Designing a minibinder against a PadR-family regulator

The target is a transcriptional regulator of the PadR family. Its sequence is: MVPGQSQALANLRRGVVEHCILASLRSGERYGFDIARDLEGTLLASAGTLYPLLSRLRKTGLVASSWQESTEGPPRRYYRLTDDGEAALQAFESAWVPFRDAVDAALSDHPTPIDHSTVDHQEEPS

The site spans a helical face (Phe33, Ala47 to Lys59) and neighbouring strands and loops (Ser66 to Tyr79), mixing aromatic rings, prolines and charged side chains.

The first baseline, a 94-residue minibinder, is: MSESEEILDSLDEKLEITLNEDFADDLSDYRVKVADFMLKNKDNPKSKKNAKRALEFSEEKVKKLKKEPESEENKLKIAHYEYMVKKYKEILGQ

Here is the predicted structure of the unmutated complex.
Amino acid sequence: MVPGQSQALANLRRGVVEHCILASLRSGERYGFDIARDLEGTLLASAGTLYPLLSRLRKTGLVASSWQESTEGPPRRYYRLTDDGEAALQAFESAWVPFRDAVDAALSDHPTPIDHSTVDHQEEPS
Amino acid sequence: MSESEEILDSLDEKLEITLNEDFADDLSDYRVKVADFMLKNKDNPKSKKNAKRALEFSEEKVKKLKKEPESEENKLKIAHYEYMVKKYKEILGQ
Repeated sequence: MVPGQSQALANLRRGVVEHCILASLRSGERYGFDIARDLEGTLLASAGTLYPLLSRLRKTGLVASSWQESTEGPPRRYYRLTDDGEAALQAFESAWVPFRDAVDAALSDHPTPIDHSTVDHQEEPS
Repeated sequence: MSESEEILDSLDEKLEITLNEDFADDLSDYRVKVADFMLKNKDNPKSKKNAKRALEFSEEKVKKLKKEPESEENKLKIAHYEYMVKKYKEILGQ
């Protein structure tokens, strides 16, 4: 199987998804299923890919977890953001905005050529 | 062809993740979902095979946890894996 858009997307996701998980925990404790539901389809390929990331975040001290009774079914694990996790998220946010803006600017400066170029010679002042 | 057949094709991989001792506890929600699927498909040989593996894992986990000092969190861990033991036995018809 030859990687293409899938490999590019996987590379883009790597560090970003972990910080989106941290962001999802700012508003309070959550079960892993609820985190997966919010991120699945765009940032996560499947719910099953979330749990190794949560384990890594726990082992590095950025999230903490505890077991909690459930109203339906067995006790399950919930997650919360630690002080170190909040600090890591704030550092990510500080780097992300200028990084995003730089990438967007580069892509906007070199758009894919299209056949309708003759209708686009109007000036675009900033 | 169907969504069930697609999930059955990957069931060994889906279950194996839930049995990794390094992050088994992190997968508590996912383990329940996989077991629910296996119960709905209990006549399939893959469901039976994987339920047998998961039953052994869960029974051993309960034994290990009961040797640890008592705590509220430890009680909840034990309750989770005992629930899974019952679920896997149901899949196996035991």

Structures and outcomes here are all computed, so a prediction rather than an experiment decides each comparison. Each candidate is built on the baseline, the best design so far, and judged against it. Swaps are always in the binder, and target residues are labelled as such.

The first candidate swaps Asp25 to Ala, Asp29 to Asn, Glu73 to Gln and Leu76 to Phe. It ranks far worse, with no reliable pose. In the baseline, Asp29 in helix 2 forms a salt bridge with target Arg76, which neutral Asn cannot keep. Loop residue Asp25 and helix 4 residues Glu73 and Leu76 lie against target Trp67. No single swap can be blamed.

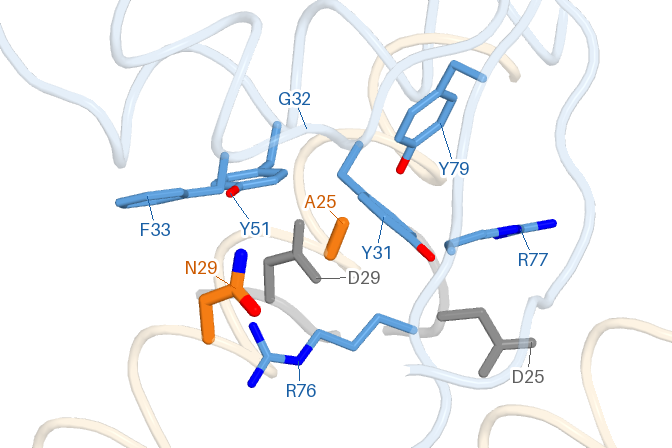
Asp29 to Asn and Asp25 to Ala, overlaid on the earlier pose near target Phe33, Arg76 and Arg77, with old side chains gray, new ones orange and target residues blue. These views use one predicted model apiece and draw its polar contacts as dashes; the text goes by what most predictions agree on, which may be fewer bonds.

With Asp26 to Tyr, Leu27 to Tyr, Val32 to Asp and Glu73 to Trp, computed binding goes down sharply and the placement becomes uncertain. Loop residue Asp26 pairs with target Arg58 and Arg77, while helix 2 residues Leu27 and Val32 touch target Tyr51 and Pro74. Lost charge pairing, bulky rings and an acid beside proline could each contribute.

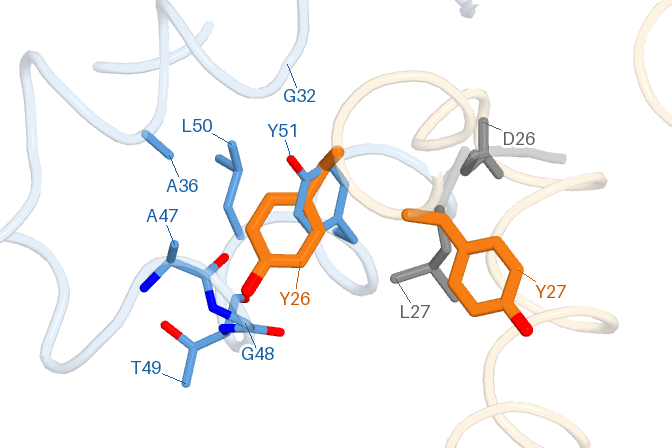
Asp26 to Tyr and Leu27 to Tyr, overlaid on the earlier pose near target Gly48 and Tyr51.

Swapping Thr18 to Leu in helix 1 gives a candidate that ranks better. Neither residue has a lasting target contact, and binder Asp29 merely adds packing against target Gly32, so the contacts explain little. Leucine may stabilize the helix. Leu18 enters the baseline.

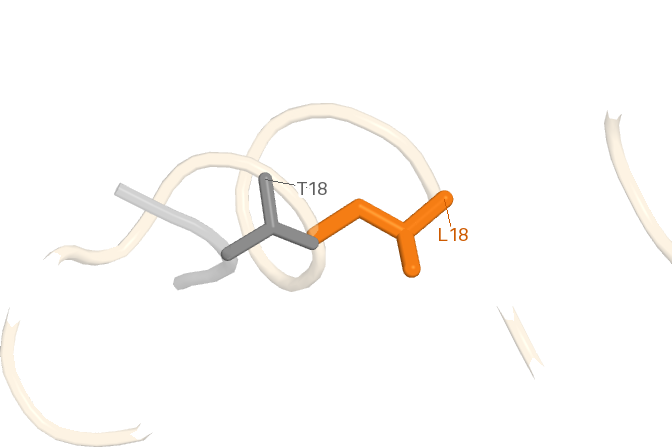
Thr18 to Leu, with no target residue near enough to draw.

Next come Phe23 to Tyr, Asp26 to Ile, Lys33 to Arg and Tyr83 to Leu. Predicted affinity falls steeply, leaving no dependable pose. Ile cannot reproduce the salt bridges of Asp26 or its side-chain hydrogen bond to target Tyr79. The other swaps alter residues resting on target Pro52, Phe33 and Pro74, so the cause remains open.

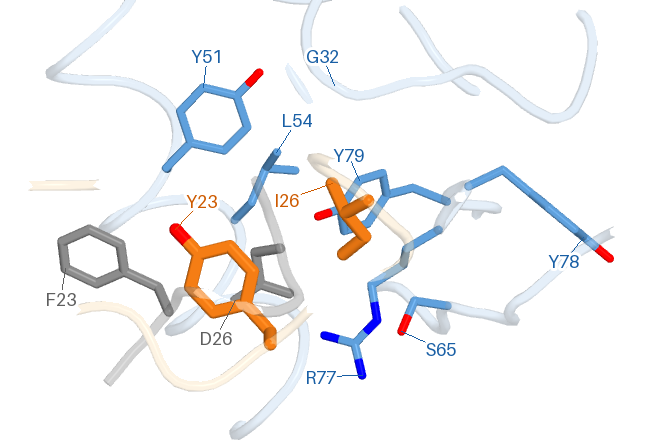
Asp26 to Ile and Phe23 to Tyr, overlaid on the earlier pose near target Tyr51, Arg77 and Tyr79.

A lone swap in helix 2, Ser28 to Asn, ranks far worse. Serine fits against target Trp67 and Arg76 and hydrogen-bonds to the backbone of target Arg77. Asparagine keeps only the Trp67 contact, and binder His80 loses its bond to the backbone of target Pro75. The space probably suits a smaller side chain.

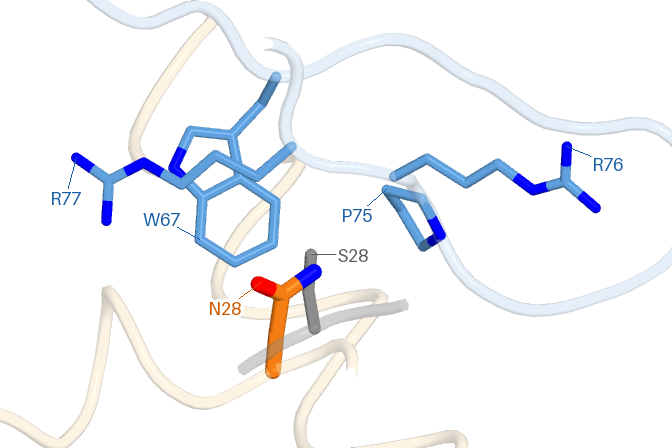
Ser28 to Asn beside target Trp67, Pro75, Arg76 and Arg77.

The modelled interface deteriorates under Asp26 to Gly, Leu27 to His, Leu76 to Phe and Lys77 to Glu. Gly26 gives up the aspartate's polar network, His27 only grazes target Tyr51, and Glu77 leaves target Trp67, although Phe76 still lies against it. The binder shifts, and new salt bridges from its Asp25 and Glu73 apparently fail to compensate.

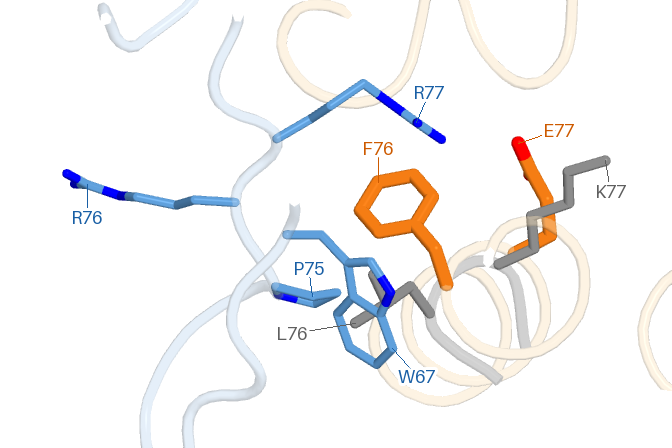
Leu76 to Phe and Lys77 to Glu near target Trp67, Pro75 and Arg77, with the old binder overlaid on the new pose.

Changing Tyr30 to Trp in helix 2 makes computed binding go down. Tyrosine rests on target Tyr51, whereas tryptophan also reaches target Phe33, Ala47 and Gly48. The wider contact does not explain the loss, though the larger ring may fit awkwardly.

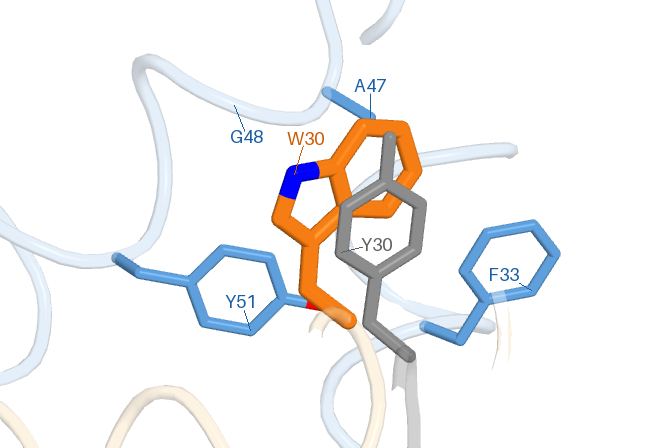
Tyr30 to Trp among target Phe33, Ala47, Gly48 and Tyr51.

A candidate combining Asp26 to Gly, Leu27 to Ala and Asp29 to Leu ranks far worse and cannot be placed with confidence. It removes the Asp26 carboxylate, shortens the side chain on target Tyr51, and puts a bulky nonpolar group where Asp29 hydrogen-bonds to the backbone of target Gly32 and Phe33. Any of these might matter.

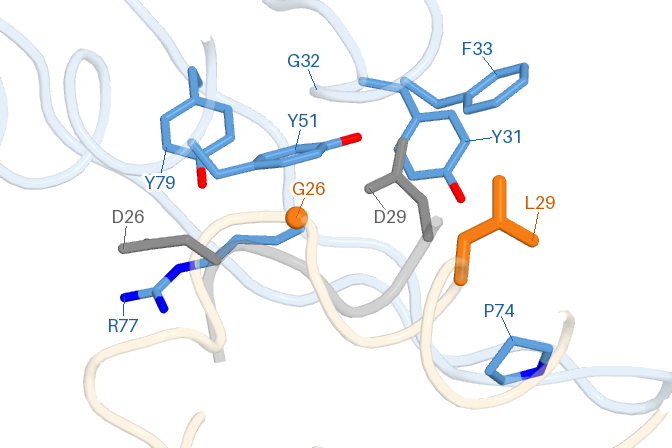
Asp29 to Leu and Asp26 to Gly near target Gly32, Phe33 and Tyr79.

For Asp29 to Glu, Lys33 to Val and Glu73 to Ile, predicted affinity falls heavily, again without a trustworthy pose. Glu29 keeps the charge but may be too long to sit against the target backbone. Val33 and Ile73 put branched side chains, less comfortable in helices, where longer ones reached target Phe33 and Trp67.

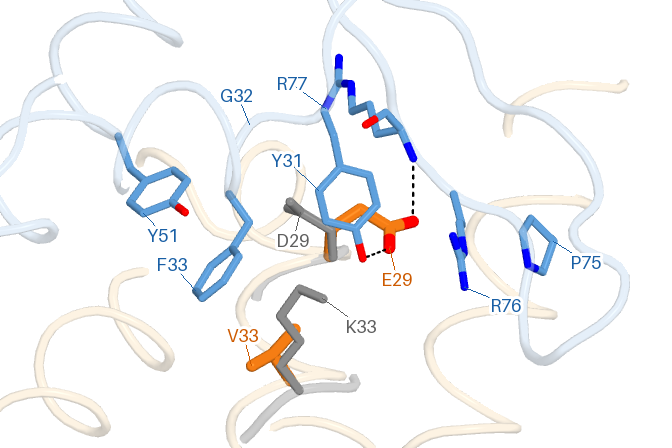
Asp29 to Glu and Lys33 to Val near target Gly32, Phe33 and Arg76.

With Phe23 to His, Lys33 to His, Glu73 to Gln and Lys77 to Glu, the modelled interface improves. The histidines retain the contacts with target Pro52 and Phe33, respectively. Gln73 adds packing on target Ser66 and a hydrogen bond to the backbone of target Trp67. Replacing the lysines removes positive charges near target Arg76 and Arg77, plausibly easing repulsion. All four swaps carry forward and share the credit.

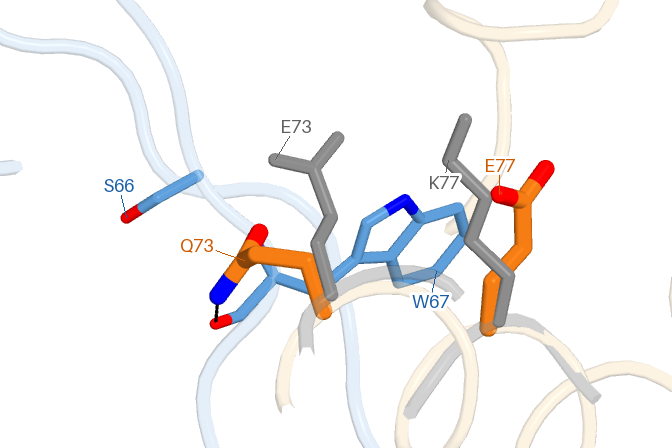
Glu73 to Gln and Lys77 to Glu beside target Ser66 and Trp67.

The next candidate has Leu27 to Val, Asp29 to Gly and Ala79 to Arg. Computed binding goes up substantially. Val27 stays on target Tyr51, while Gly29 surrenders the aspartate's hydrogen bonds and only brushes the target. In helix 4, Arg79 keeps contact with target Pro75 and adds a salt bridge to target Glu69.

Elsewhere, binder Ile17 now meets target Ala47 and Gly48, while binder Ser28 loses its backbone partner, target Arg77, so that hydrogen bond seems dispensable. Smaller side chains may let the binder settle differently, but no swap is isolated. This becomes the baseline.

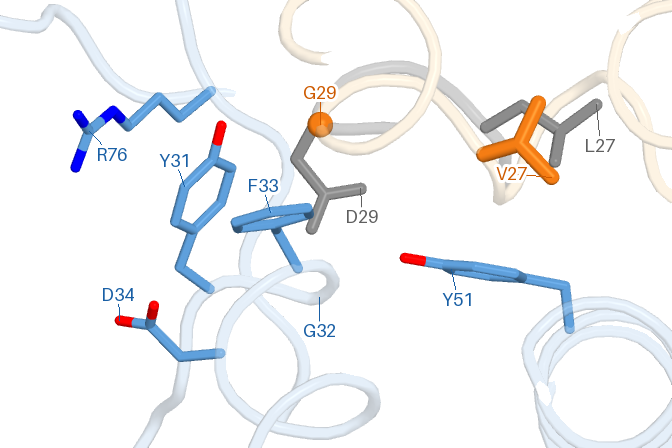
Asp29 to Gly and Leu27 to Val near target Tyr31, Phe33 and Tyr51.

Reverting His33 to Lys leaves the ranking essentially unchanged. Both side chains lie against target Phe33, suggesting that either a ring or lysine's long hydrocarbon stem serves here. The baseline keeps histidine.

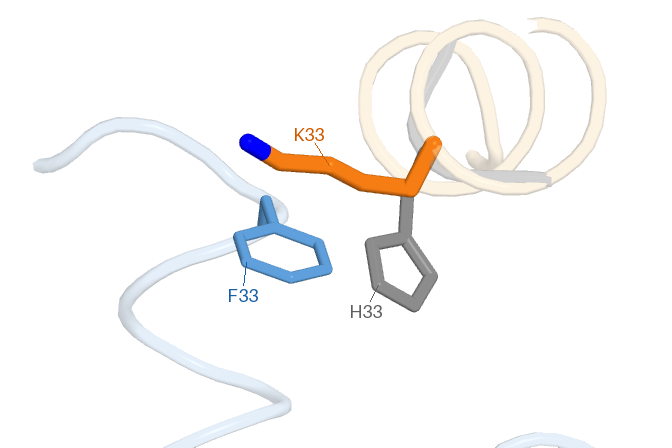
His33 to Lys beside target Phe33.

Asp26 to Glu, Tyr30 to His and Glu77 to Trp together rank worse. Glu26 retains the salt bridge to target Arg58 and hydrogen bonds to target Ser55 and Tyr79. His30 hydrogen-bonds to target Tyr51 but leaves target Ala47, and Trp77 stays on target Trp67. Binder Ile17 loses its packing, perhaps because the longer acid displaces the binder.

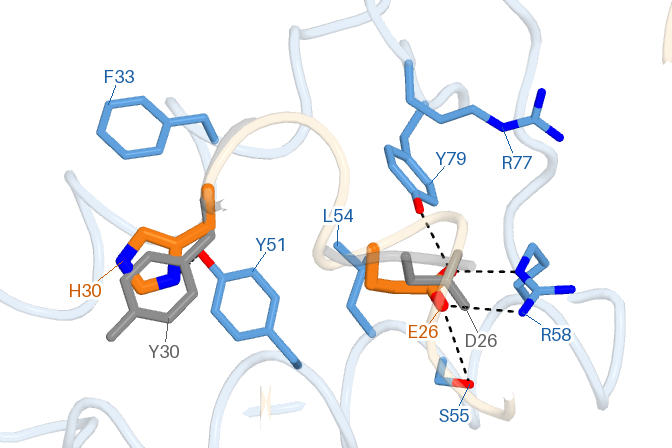
Asp26 to Glu and Tyr30 to His among target Tyr51, Ser55, Arg58 and Tyr79.

After Asp22 to Tyr, His80 to Leu and Tyr83 to Met, the modelled interface deteriorates severely and no convincing pose emerges. Loop residue Asp22 makes backbone hydrogen bonds with target Ser55 and Lys59. In helix 4, Leu cannot replace the hydrogen bond from His80 to the target Pro75 backbone, and Met removes the ring resting on target Gly73 and Pro74. These effects cannot be separated.

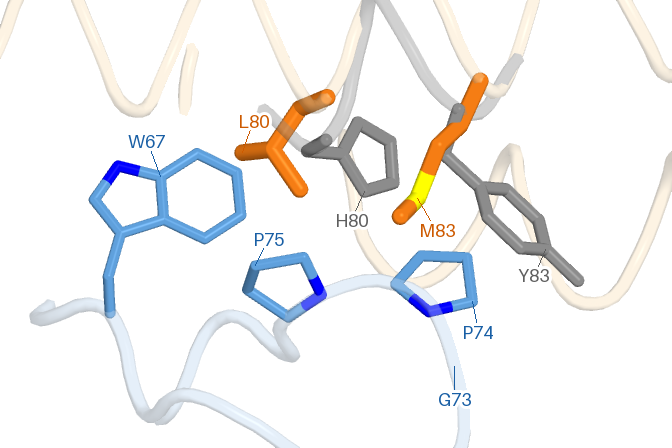
His80 to Leu and Tyr83 to Met near target Trp67, Gly73, Pro74 and Pro75.

Predicted affinity falls with Asp12 to Ile, Asp26 to Glu, His33 to Lys and Gln73 to Asp. Position 12 in helix 1 stays off the interface, Lys33 stays on target Phe33, and Asp73 loses target Ser66. Glu26 keeps its salt bridge, but binder Ile17 and Tyr30 again leave target Ala47. The repetition casts suspicion on glutamate's length without proving it responsible.

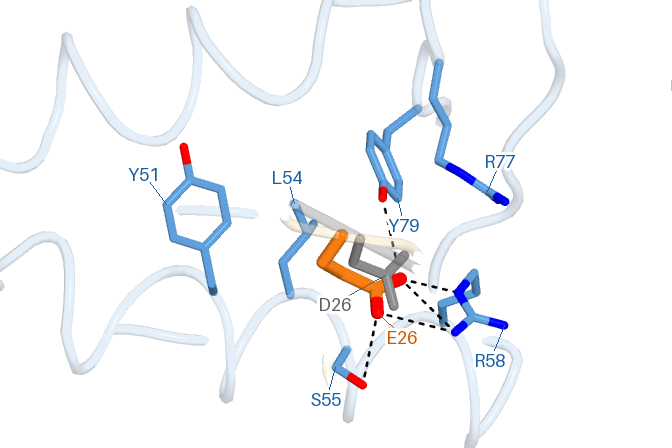
Asp26 to Glu among target Tyr51, Ser55, Arg58 and Tyr79.

A candidate carrying Asp25 to Ala, Asp26 to Asn and Gln73 to Asn ranks far worse. Asn26 still hydrogen-bonds to target Ser55 and Tyr79 but has no salt bridge to target Arg58. Ala25 loses a backbone hydrogen bond with target Arg77, Asn73 no longer reaches target Ser66, and binder Ile17 disengages. Removing acids beside the target's arginines is a plausible cause.

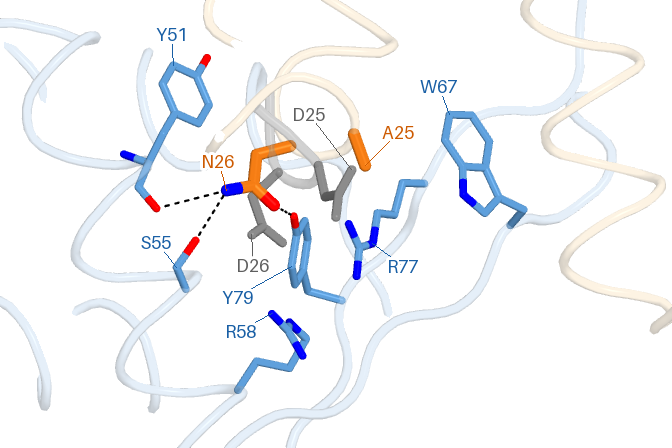
Asp26 to Asn and Asp25 to Ala near target Ser55, Arg58, Arg77 and Tyr79.

Computed binding goes down drastically with Asp22 to Val, Gly29 to Gln and Gln73 to Phe, and the pose is unresolved. Gln29 may crowd target Tyr31 and Phe33, Phe73 lacks the amide that bonded to the target Trp67 backbone, and Val22 may reshape the binder's loop.

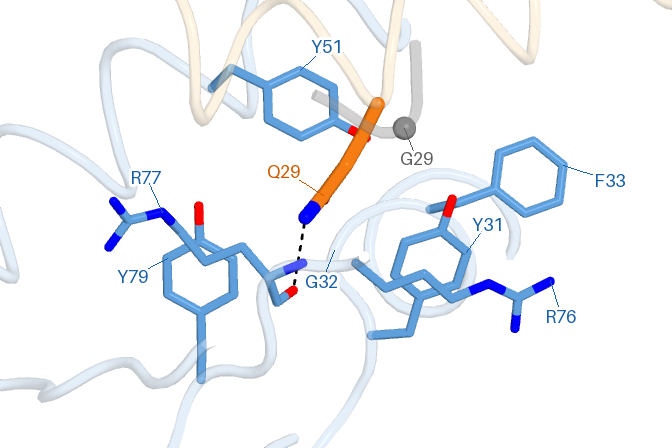
Gly29 to Gln near target Tyr31, Gly32 and Phe33.

Swapping Asp22 to Glu holds predicted affinity about level. The hydrogen bonds with target Ser55 and Lys59 persist, and since they use the binder's backbone, side-chain length probably matters little. The baseline stands.

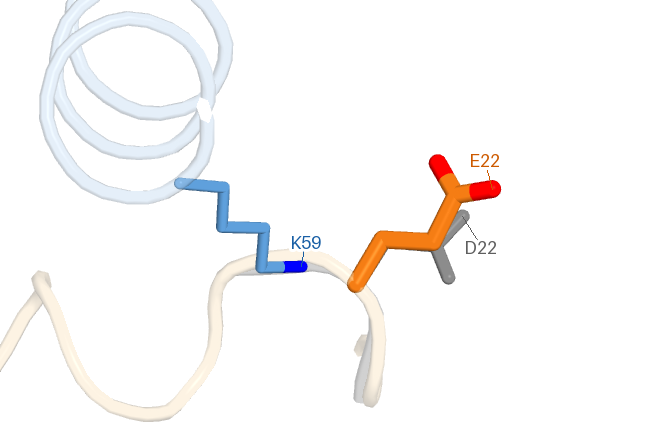
Asp22 to Glu beside target Lys59.

The best design ranks far better than the start and has a confidently predicted interface. It carries Leu18, His23, Val27, Gly29, His33, Gln73, Glu77 and Arg79: MSESEEILDSLDEKLEILLNEDHADDVSGYRVHVADFMLKNKDNPKSKKNAKRALEFSEEKVKKLKKEPESEQNKLEIRHYEYMVKKYKEILGQ

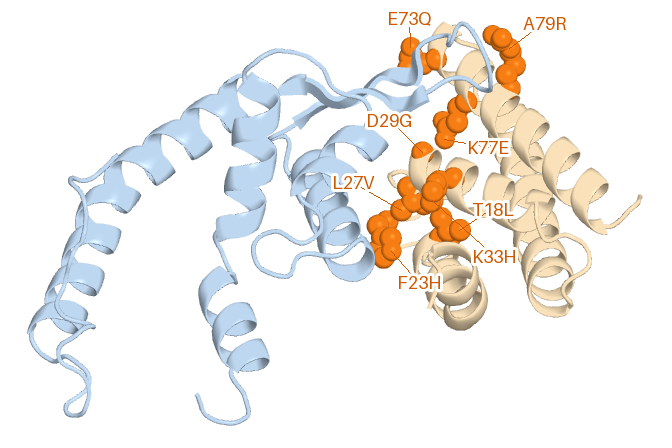
The final complex, with the target pale blue, the binder pale orange and side chains that differ from the start as orange spheres.

On the helical face, the predictions favor a short acid at binder position 26, meeting target Ser55, Arg58 and Tyr79. Every candidate replacing it ranks lower, though always with other swaps. Binder Val27 and Tyr30 cover target Tyr51, Ile17 rests on target Ala47 and Gly48, and His23 lies on target Pro52. Small residues suit binder positions 28 and 29, while 22 accepts either acid and 33 takes His or Lys.

Along the strands and loop, the predictions favor surrounding target Trp67 with binder Ser28, Gln73, Leu76, Glu77 and His80, with Gln73 and His80 also bonding to the target backbone. Binder Arg79 complements target Glu69, and Tyr83 lays a ring on target Pro74, although these roles are inferred from contacts and grouped swaps. The clearest things to avoid are Asn at binder position 28 and Trp at 30, followed by loss of the charge at 26 and bulk at 29.